Mutating a minibinder against a copper(I)-binding protein

The target is a copper(I)-binding protein from Alphaproteobacteria.

Target sequence: MKKLIIGAMAMGLSCLAAEAAEWKVGDITVSAPFARASAGMANAGGGFMQITNEGDADRLIAASADVGKMTELHTHIKDGDVMRMRQVEAIDVPAHGEVALKPGSYHVMFMKLKAPLKKGETFPLELTFEKAGKVTIEVPVAGVGAKSAPQM

Starting minibinder: QSLFDLFDSNSPESVEVFKKLVSEYFEEIKKDKNLSKKEIPKILQEIMGKFISKKSAYFYVKQLQKFLKKNGLPPLKKTDPIIYIDYNQ

This is the structural model for those sequences.
């Protein structure tokens, strides 16, 4: 009896293609990841995501991906009329709160890219949270000027 | 060894590479129907800031302003910060 309806039930349950991808580790959820595509001879790229935390304060302390020879956590520091990008040791994840990694703010920097980041590709990114531990997410490559995760 | 090292200089060769790279990014940005003309200048500055040192930041912001004007794009606003990458603190 469960045979022909299974396919329809999967279709009936799904917004699978419309749901935002999420990854959980401990009380932390990582969602809406993306990277900007690179062009020309660019050898660095940015990665972005939303992080929410249902537990005690934590810290994102490392990120790792094979797309570049180095992966760093970065921020933008406003200092008068300049904005300087700088590596940080960690990104705080507030207790019962959230932090966004987004263009012009906190982000992952992929350094010394081994190949261009091409729109439509996906790559694994391992995140290390000080308390929650490690989680590997799948990062879709969006357009070079993308502001948010690609839909669909 | 990188674009950062190249753009630490104001040489004619460095300027030509900068213009080419901005142009390549602009050609890709134009394909995105969700980006308005008024958003493009700041997006280009964010992108190019990954490759620009503190020493040369003012110079390359002026090169970007010239590119924007040539391509009929709005200029960066006075309130838009100069963006560069800082490897040392």
């Amino acid at each position: 009896m469960k045979k022909l309806i299974i396919g329809a039930m999967a279709m009936g349950l799904s917004c699978l293609a419309a749901e935002a991808a999420e990854w959980k580790v401990g009380d932390i959820t990582v969602s809406a990841p993306f990277a900007r595509a690179s062009a020309g001879m660019a050898n660095a790229g940015g990665g972005f995501m939303q992080i929410t935390n249902e537990g005690d304060a934590d810290r994102l302390i490392a990120a790792s991906a094979d797309v570049g020879k180095m992966t760093e956590l970065h921020t933008h520091i406003k200092d008068g009329d300049v904005m300087r990008m700088r590596q940080v040791e960690a990104i705080d994840v507030p207790a019962h709160g959230e932090v966004a990694l987004k263009p012009g703010s906190y982000h992952v920097m992929f350094m010394k890219l081994k190949a261009p980041l091409k729109k439509g590709e996906t790559f694994p990114l391992e995140l290390t949270f000080e308390k929650a531990g490690k989680v590997t997410i799948e990062v879709p490559v969006a357009g070079v000027g993308a502001k948010s995760a690609p839909q669909m | 060894q990188s674009l950062f090292d190249l753009f630490d200089s104001n040489s004619p060769e460095s300027v030509e590479v900068f213009k080419k790279l901005v142009s390549e990014y602009f050609e890709e940005i134009k394909k995105d129907k969700n980006l308005s003309k008024k958003e493009i200048p700041k997006i280009l500055q964010e992108i190019m800031g990954k490759f620009i040192s503190k020493k040369s930041a003012y110079f390359y912001v002026k090169q970007l302003q010239k590119f924007l004007k040539k391509n009929g794009l709005p200029p960066l606003k006075k309130t838009d910060p100069i963006i560069y990458i800082d490897y040392n603190q």

All structures here are computed, and every statement about binding rests on calculation rather than experiment.

Round 1. I43S+G49M+Q89W changes three binder residues that only graze the target: Ile43 at Arg36 and Gly145, Gly49 at Met85, and Gln89 at Arg86. The variant is a far poorer predicted binder and is dropped. It has no reliable docked structure, and such faint original contacts do not explain the loss.

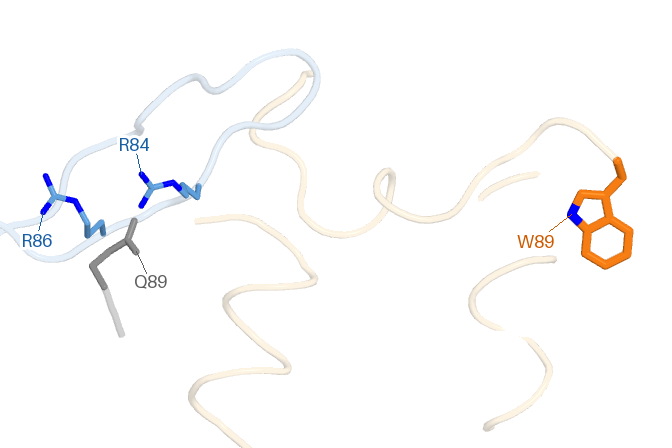
Q89W near target Arg84 and Arg86, overlaid on the earlier pose, with the old side chain gray, the new one orange and target residues blue. Dashes in these pictures mark polar contacts in a single prediction; a bond that most other predictions lack is treated as absent in the text.

Round 2. I85L+Y87R alters the end of the binder's strand, where Ile85 rests against target His74 and Met85, and the following loop, where Tyr87 lies on target Met111. Predicted affinity is higher, and this becomes the running best. Leu85 keeps only the contact with target Met85, while Arg87 forms a salt bridge with target Glu72. The charge pair is a plausible source of the gain, though the two mutations are not tested separately.

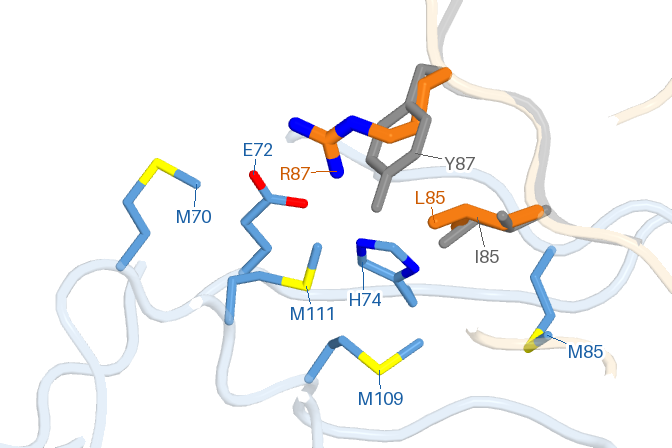
I85L+Y87R with target Glu72, His74, Met85 and Met111.

Round 3. L3Y+I29V+E46L reaches three binder helices. Leu3 touches target Met41 and Ala42, Ile29 touches target Val144, and Glu46 is salt-bridged to target Arg36. The result is a poorer predicted binder, so it is set aside. Tyr3 retains only Met41, Val29 still meets Val144, and Leu46 sits against target Gly104. Binder Leu21 also loses target Gly40. Leucine cannot offset an arginine's charge, so the missing salt bridge may be part of the cost.

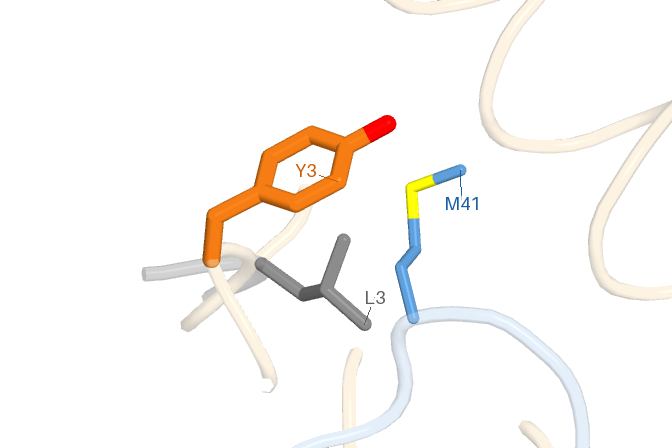
L3Y beside target Met41, with the old binder overlaid on the new pose.

Round 4. I29V+E39N+E46K shortens the binder side chain on target Val144 and replaces Glu39 and Glu46, the partners of target Lys147 and Arg36. Predicted affinity is much lower, and the running best stands. No convincing complex emerges. Electrostatics is a reasonable suspect, since both acids are gone and a lysine would now face an arginine.

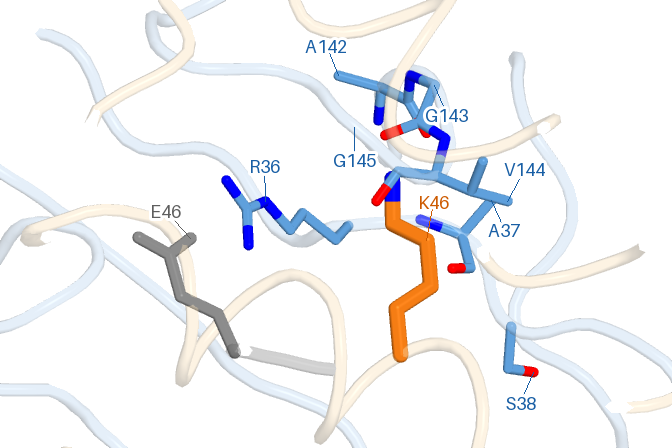
E46K overlaid on the earlier pose, near target Arg36, Ser38 and Val144.

Round 5. In F51A+I82L, the outgoing binder residues are Phe51, which covers target Ala42 and Ala44, and Ile82, whose backbone hydrogen-bonds to target Asp81 and Met83. This pair makes a much poorer predicted binder and is discarded. Its placement on the target is uncertain. Leucine can offer the same backbone bonds as isoleucine, so I suspect the space left by removing the phenyl ring, although leucine also favors a strand less.

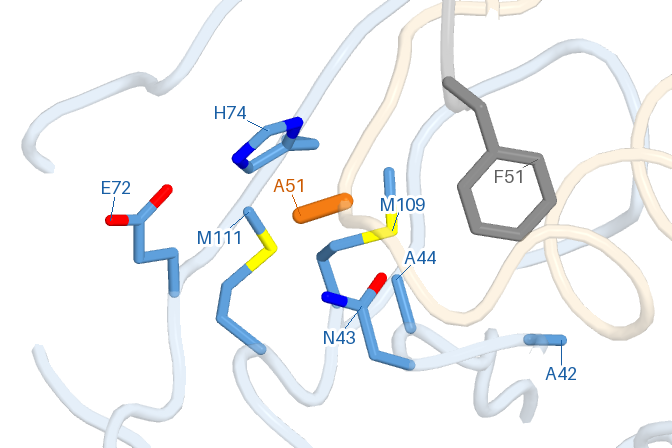
F51A overlaid on the earlier pose, near target Ala42, Asn43 and Ala44.

Round 6. L3F+I29L+P81K replaces binder Leu3 on target Met41 and Ala42, Ile29 on target Val144, and Pro81 on target Val82 and Met83. Predicted affinity is about the same, leaving the running best in place. Phe3 merely brushes target Asn43, and Leu29 holds Val144. Lys81 keeps the proline's partners, adds target Asp81 and hydrogen-bonds to the backbone of target Gly80. Binder Leu21 and Ile82 pick up target Ala42 and Val82, respectively. Gains and losses may simply cancel.

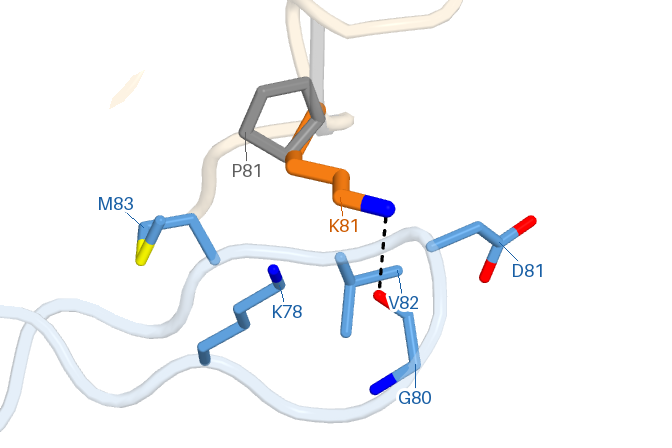
P81K with target Gly80, Asp81, Val82 and Met83.

Round 7. L21K+F51L+Y84F involves binder Leu21 on target Gly40, Phe51 on target Ala42 and Ala44, and Tyr84, which lies over target Val82 and Arg84 and pairs its backbone with target Met83 and Met85. Predicted affinity falls a long way, and none of the three is adopted. Phe84 preserves the tyrosine's contacts, and Lys21 hydrogen-bonds to the backbone of target Ala39 and Met41, but Leu51 finds no lasting partner. Binder Leu3 and Tyr25 both lose Ala42, and Tyr25 loses its hydrogen bond to Ala39. The damage seems to center on this target loop, where either Lys21 or Leu51 could be responsible.

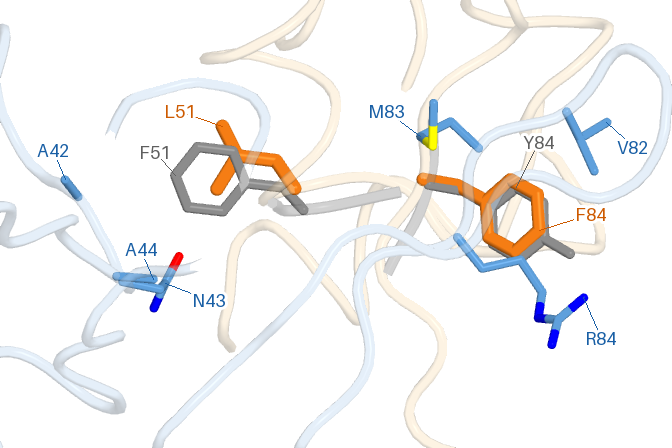
Y84F+F51L with target Ala42, Ala44, Val82 and Arg84.

Round 8. Y25M+D86W changes two well-connected binder residues. Tyr25 touches target Ser38, Ala39, Ala42 and Val144 and hydrogen-bonds to the Ala39 backbone. Asp86 forms salt bridges with target Arg84 and Arg86 and a backbone bond with target Met85. The variant is a far poorer predicted binder and goes no further. It cannot be placed with confidence. Methionine lacks tyrosine's flat ring and hydroxyl, and tryptophan lacks aspartate's charge, so either loss could matter.

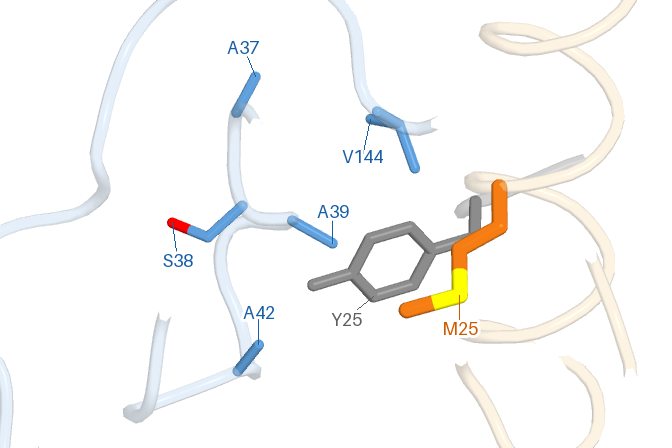
Y25M with target Ser38, Ala39, Ala42 and Val144.

Round 9. I82V+Y84I+L85N rewrites the binder strand. Ile82 and Tyr84 pair with the target backbone between Asp81 and Met85, Tyr84 also covers target Val82 and Arg84, and Leu85 leans on target Met85. Much lower predicted affinity rules this version out. Val82 and Ile84 of the binder keep their predecessors' contacts, but Asn85 hardly reaches the methionine. Binder Pro81 loses target Val82, and binder Ile83 loses target Met85. Backbone pairing alone appears insufficient without nonpolar side chains fitting around it.

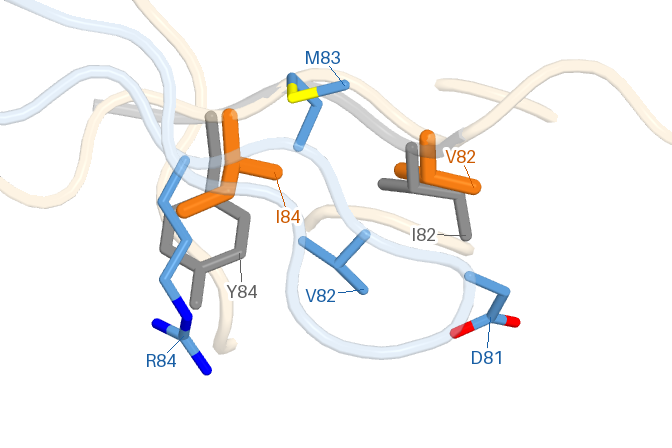
Y84I+I82V along target Asp81, Val82, Met83 and Arg84.

Round 10. E24Q+K50M+Y84F starts from binder Glu24, which skims target Ala39 to Met41; Lys50, which lies against target Ala44, Met85 and Met109; and Tyr84, over target Val82 and Arg84. This is a better predicted binder and takes over as the running best. Gln24 settles on target Gly40, Met50 adds target Gly45 to the lysine's contacts, and Phe84 behaves as the tyrosine did. Binder Tyr58 gains a hydrogen bond to target Asp81. Methionine probably suits this greasy patch because it offers similar reach without a charge to bury, but its contribution is not isolated. Y84F now looks an unlikely cause of the drop in round 7.

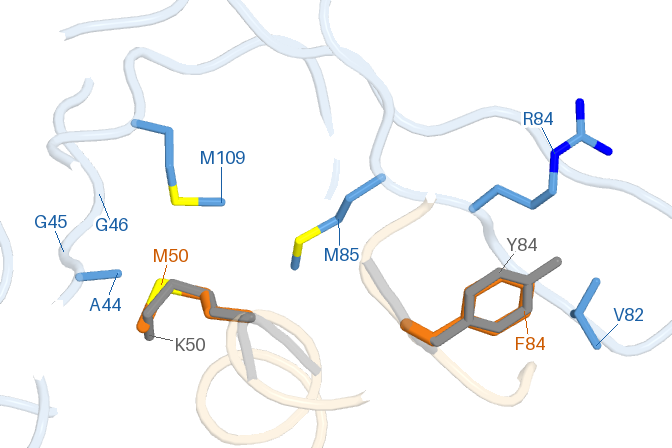
K50M+Y84F with target Ala44, Gly45, Val82, Arg84, Met85 and Met109.

Round 11. S2T+K54E changes binder Ser2, just within reach of target Asn43, and Lys54, which has no regular target partner. Predicted affinity is essentially unchanged, and neither mutation is kept. Thr2 stays marginal, while Glu54 makes a salt bridge with target Arg84. That arginine already pairs with binder Asp86, which may be why another acid adds little.

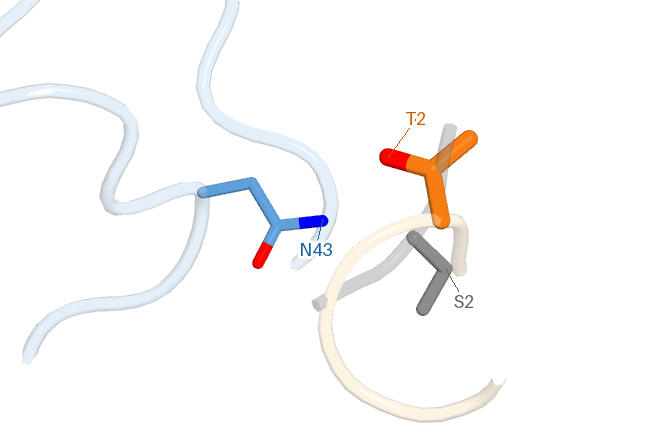
S2T beside target Asn43.

Round 12. I43M+D86R replaces binder Ile43, now resting on target Gly145, and Asp86, the salt-bridge partner of target Arg84. The design is a poorer predicted binder than the running best, which stays. Met43 still touches Gly145. The binder's new arginine keeps the backbone bond to target Met85 but crowds target Arg84 and Arg86, making charge repulsion a likely penalty. Binder Glu46 also loses its bridge to target Arg36, and binder Ile83 slips off target Met85.

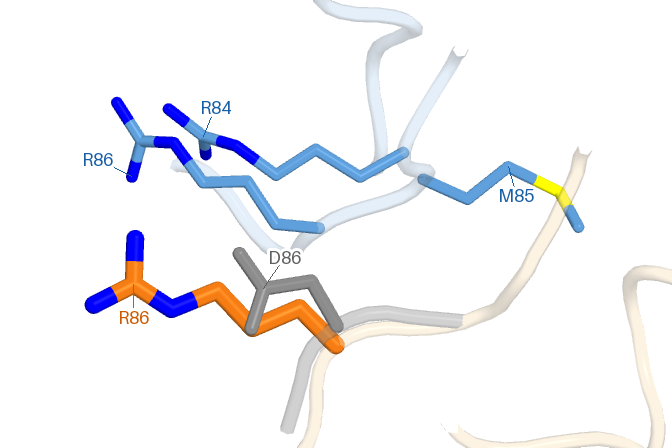
D86R with target Arg84, Met85 and Arg86.

Round 13. I29L+L35Y+P41A concerns binder Ile29, now only brushing target Val144 and Gly145; Leu35, on Gly145; and Pro41, with no persistent target contact. Predicted affinity holds level, so the running best is retained. Leu29 meets Val144 more fully, Tyr35 adds a hydrogen bond to the Gly145 backbone, and Ala41 stays out of contact. Binder Leu21 gains target Ala42. These extra contacts bring no evident benefit.

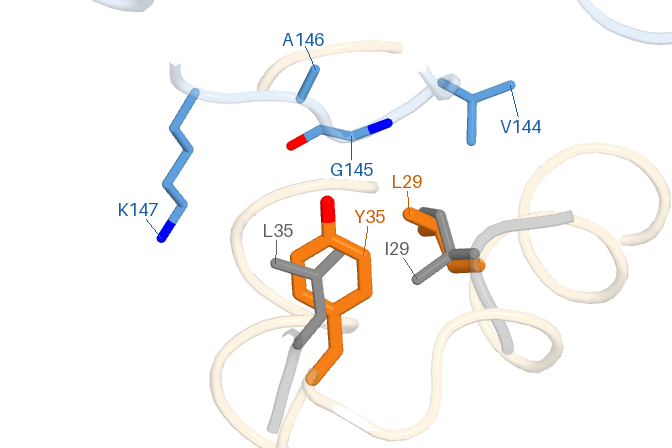
L35Y+I29L beside target Val144, Gly145, Ala146 and Lys147.

Round 14. S2T+K38E pairs binder Ser2, on the fringe of target Asn43, with Lys38, which does not consistently touch the target. The variant is neither a better nor a poorer predicted binder and is not taken up. Thr2 still only grazes Asn43, and Glu38 finds no partner, which presumably makes the charge reversal harmless.

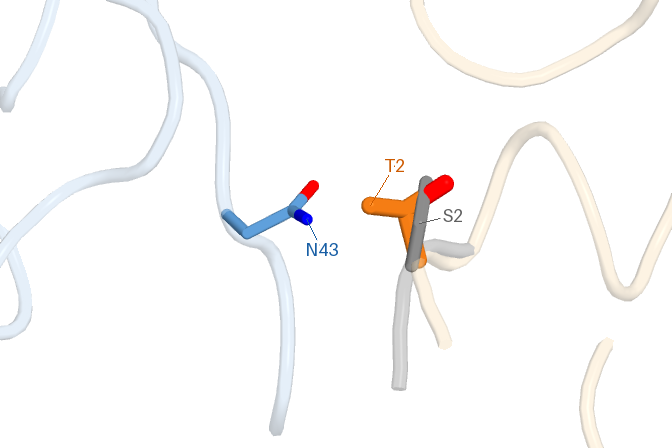
S2T next to target Asn43.

Round 15. S2T+I29L+L35Y combines changes at binder Ser2, near target Asn43; Ile29, near target Val144 and Gly145; and Leu35, on Gly145. Predicted affinity stays about where it was, as does the running best. Thr2 brushes target Asn43 and Lys112, Leu29 sits on Val144, and Tyr35 hydrogen-bonds to the backbone of target Gly145 and Ala146. Binder Leu21 again reaches target Ala42. If this loop is exposed, the new bonds may do little more than replace bonds to water.

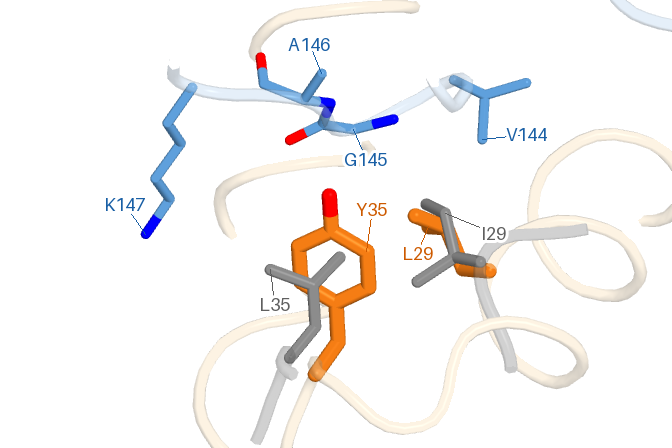
L35Y+I29L with the target loop from Val144 to Lys147.

Round 16. F4Y+S14A changes Phe4 and Ser14, in the binder's first two helices, neither in sustained contact with the target. The variant is a comparable predicted binder and is not carried forward. The new side chains make no steady contacts either. Binder Leu3 loses target Ala42, and binder Arg87 loses its bridge to target Glu72 without apparent cost, which cautions against crediting that bridge alone for round 2.

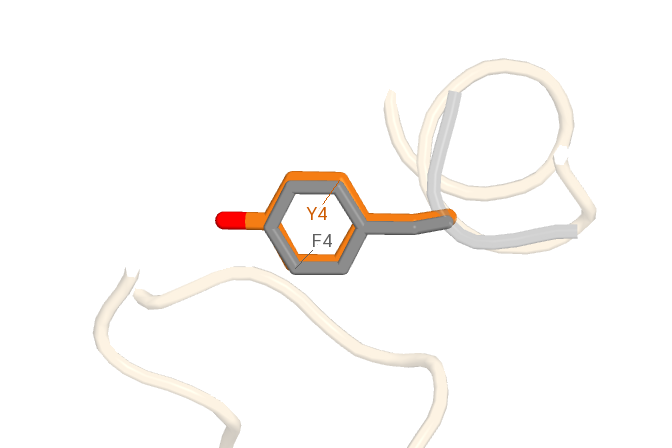
F4Y, with no target residue close enough to be drawn.

Round 17. E46N+F51I revisits binder Glu46, paired with target Arg36, and Phe51, over target Ala42 and Ala44. Predicted affinity is far lower, and the variant is rejected. Asn46 hydrogen-bonds to target Arg36 and His76, Ile51 makes only glancing contact with target Asn43 and Ala44, and binder Leu3 gains Asn43. A neutral amide may be a weak substitute for the acid, and isoleucine, like leucine before it, seems unable to reach the surface the ring covers.

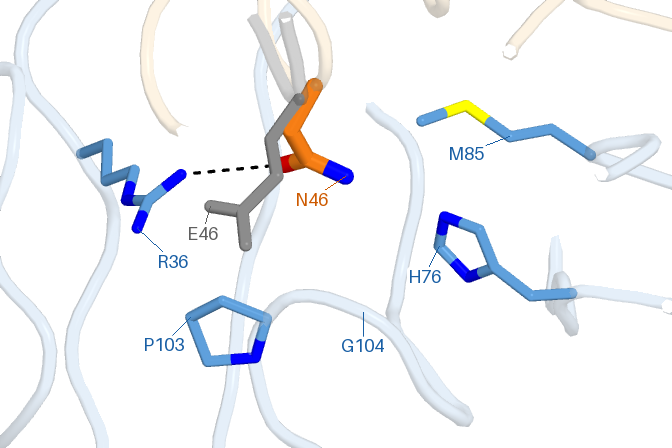
E46N with target Arg36, His76 and Met85.

Round 18. E39Y+F84L+R87Q replaces binder Glu39 and Arg87, bridged to target Lys147 and Glu72, respectively, and Phe84, which covers target Val82 and Arg84 from the paired strand. Out comes a much poorer predicted binder, and the running best is unchanged. There is no dependable pose to inspect. Two charge pairs and an aromatic ring disappear together, so the cause cannot be narrowed to one.

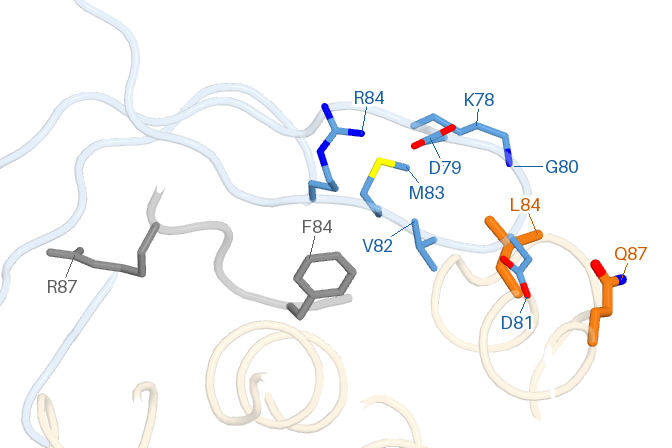
F84L+R87Q overlaid on the earlier pose, near target Asp81, Val82, Met83 and Arg84.

The best design overall is the one from round 10, carrying E24Q+K50M+Y84F+I85L+Y87R. It is a better predicted binder than the start, with a confidently modelled interface.

Final minibinder: QSLFDLFDSNSPESVEVFKKLVSQYFEEIKKDKNLSKKEIPKILQEIMGMFISKKSAYFYVKQLQKFLKKNGLPPLKKTDPIIFLDRNQ

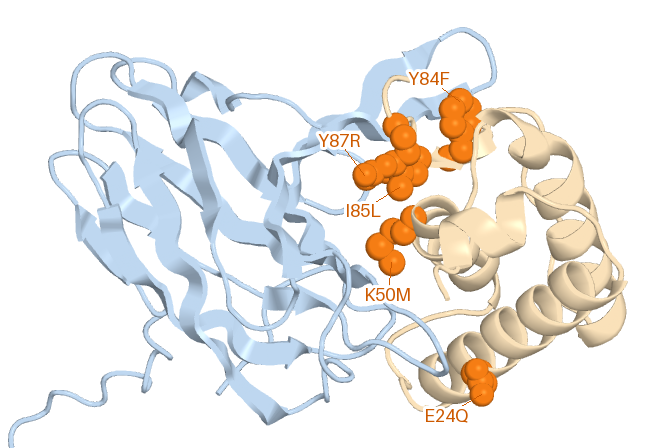
The final complex, with the target pale blue, the binder pale orange and the side chains that differ from the start as orange spheres.

The predictions favor a binder that pairs a strand with target Asp81 to Met85 and dresses it with nonpolar side chains: an aromatic ring at binder position 84 over target Val82 and Arg84, and Ile83 and Leu85 against target Met85. From the helices, they favor Met50 on the patch formed by target Ala44, Gly45, Met85 and Met109, Phe51 over target Ala42 and Ala44, and Tyr25 between the target's Ser38 to Ala42 loop and Val144.

Around that core, they favor complementary charges: binder Glu39, Glu46 and Asp86 facing target Lys147, Arg36 and Arg84, and, less certainly, binder Arg87 facing target Glu72. Every variant that replaces one of those acids, shrinks Phe51, or puts an aliphatic residue at position 25 or 84 has lower predicted affinity, though always alongside other mutations. Those changes are the ones to avoid, especially a positive charge opposite the target's arginines. Extra contacts from binder positions 35, 54 and 81 appear tolerated but bring no predicted gain.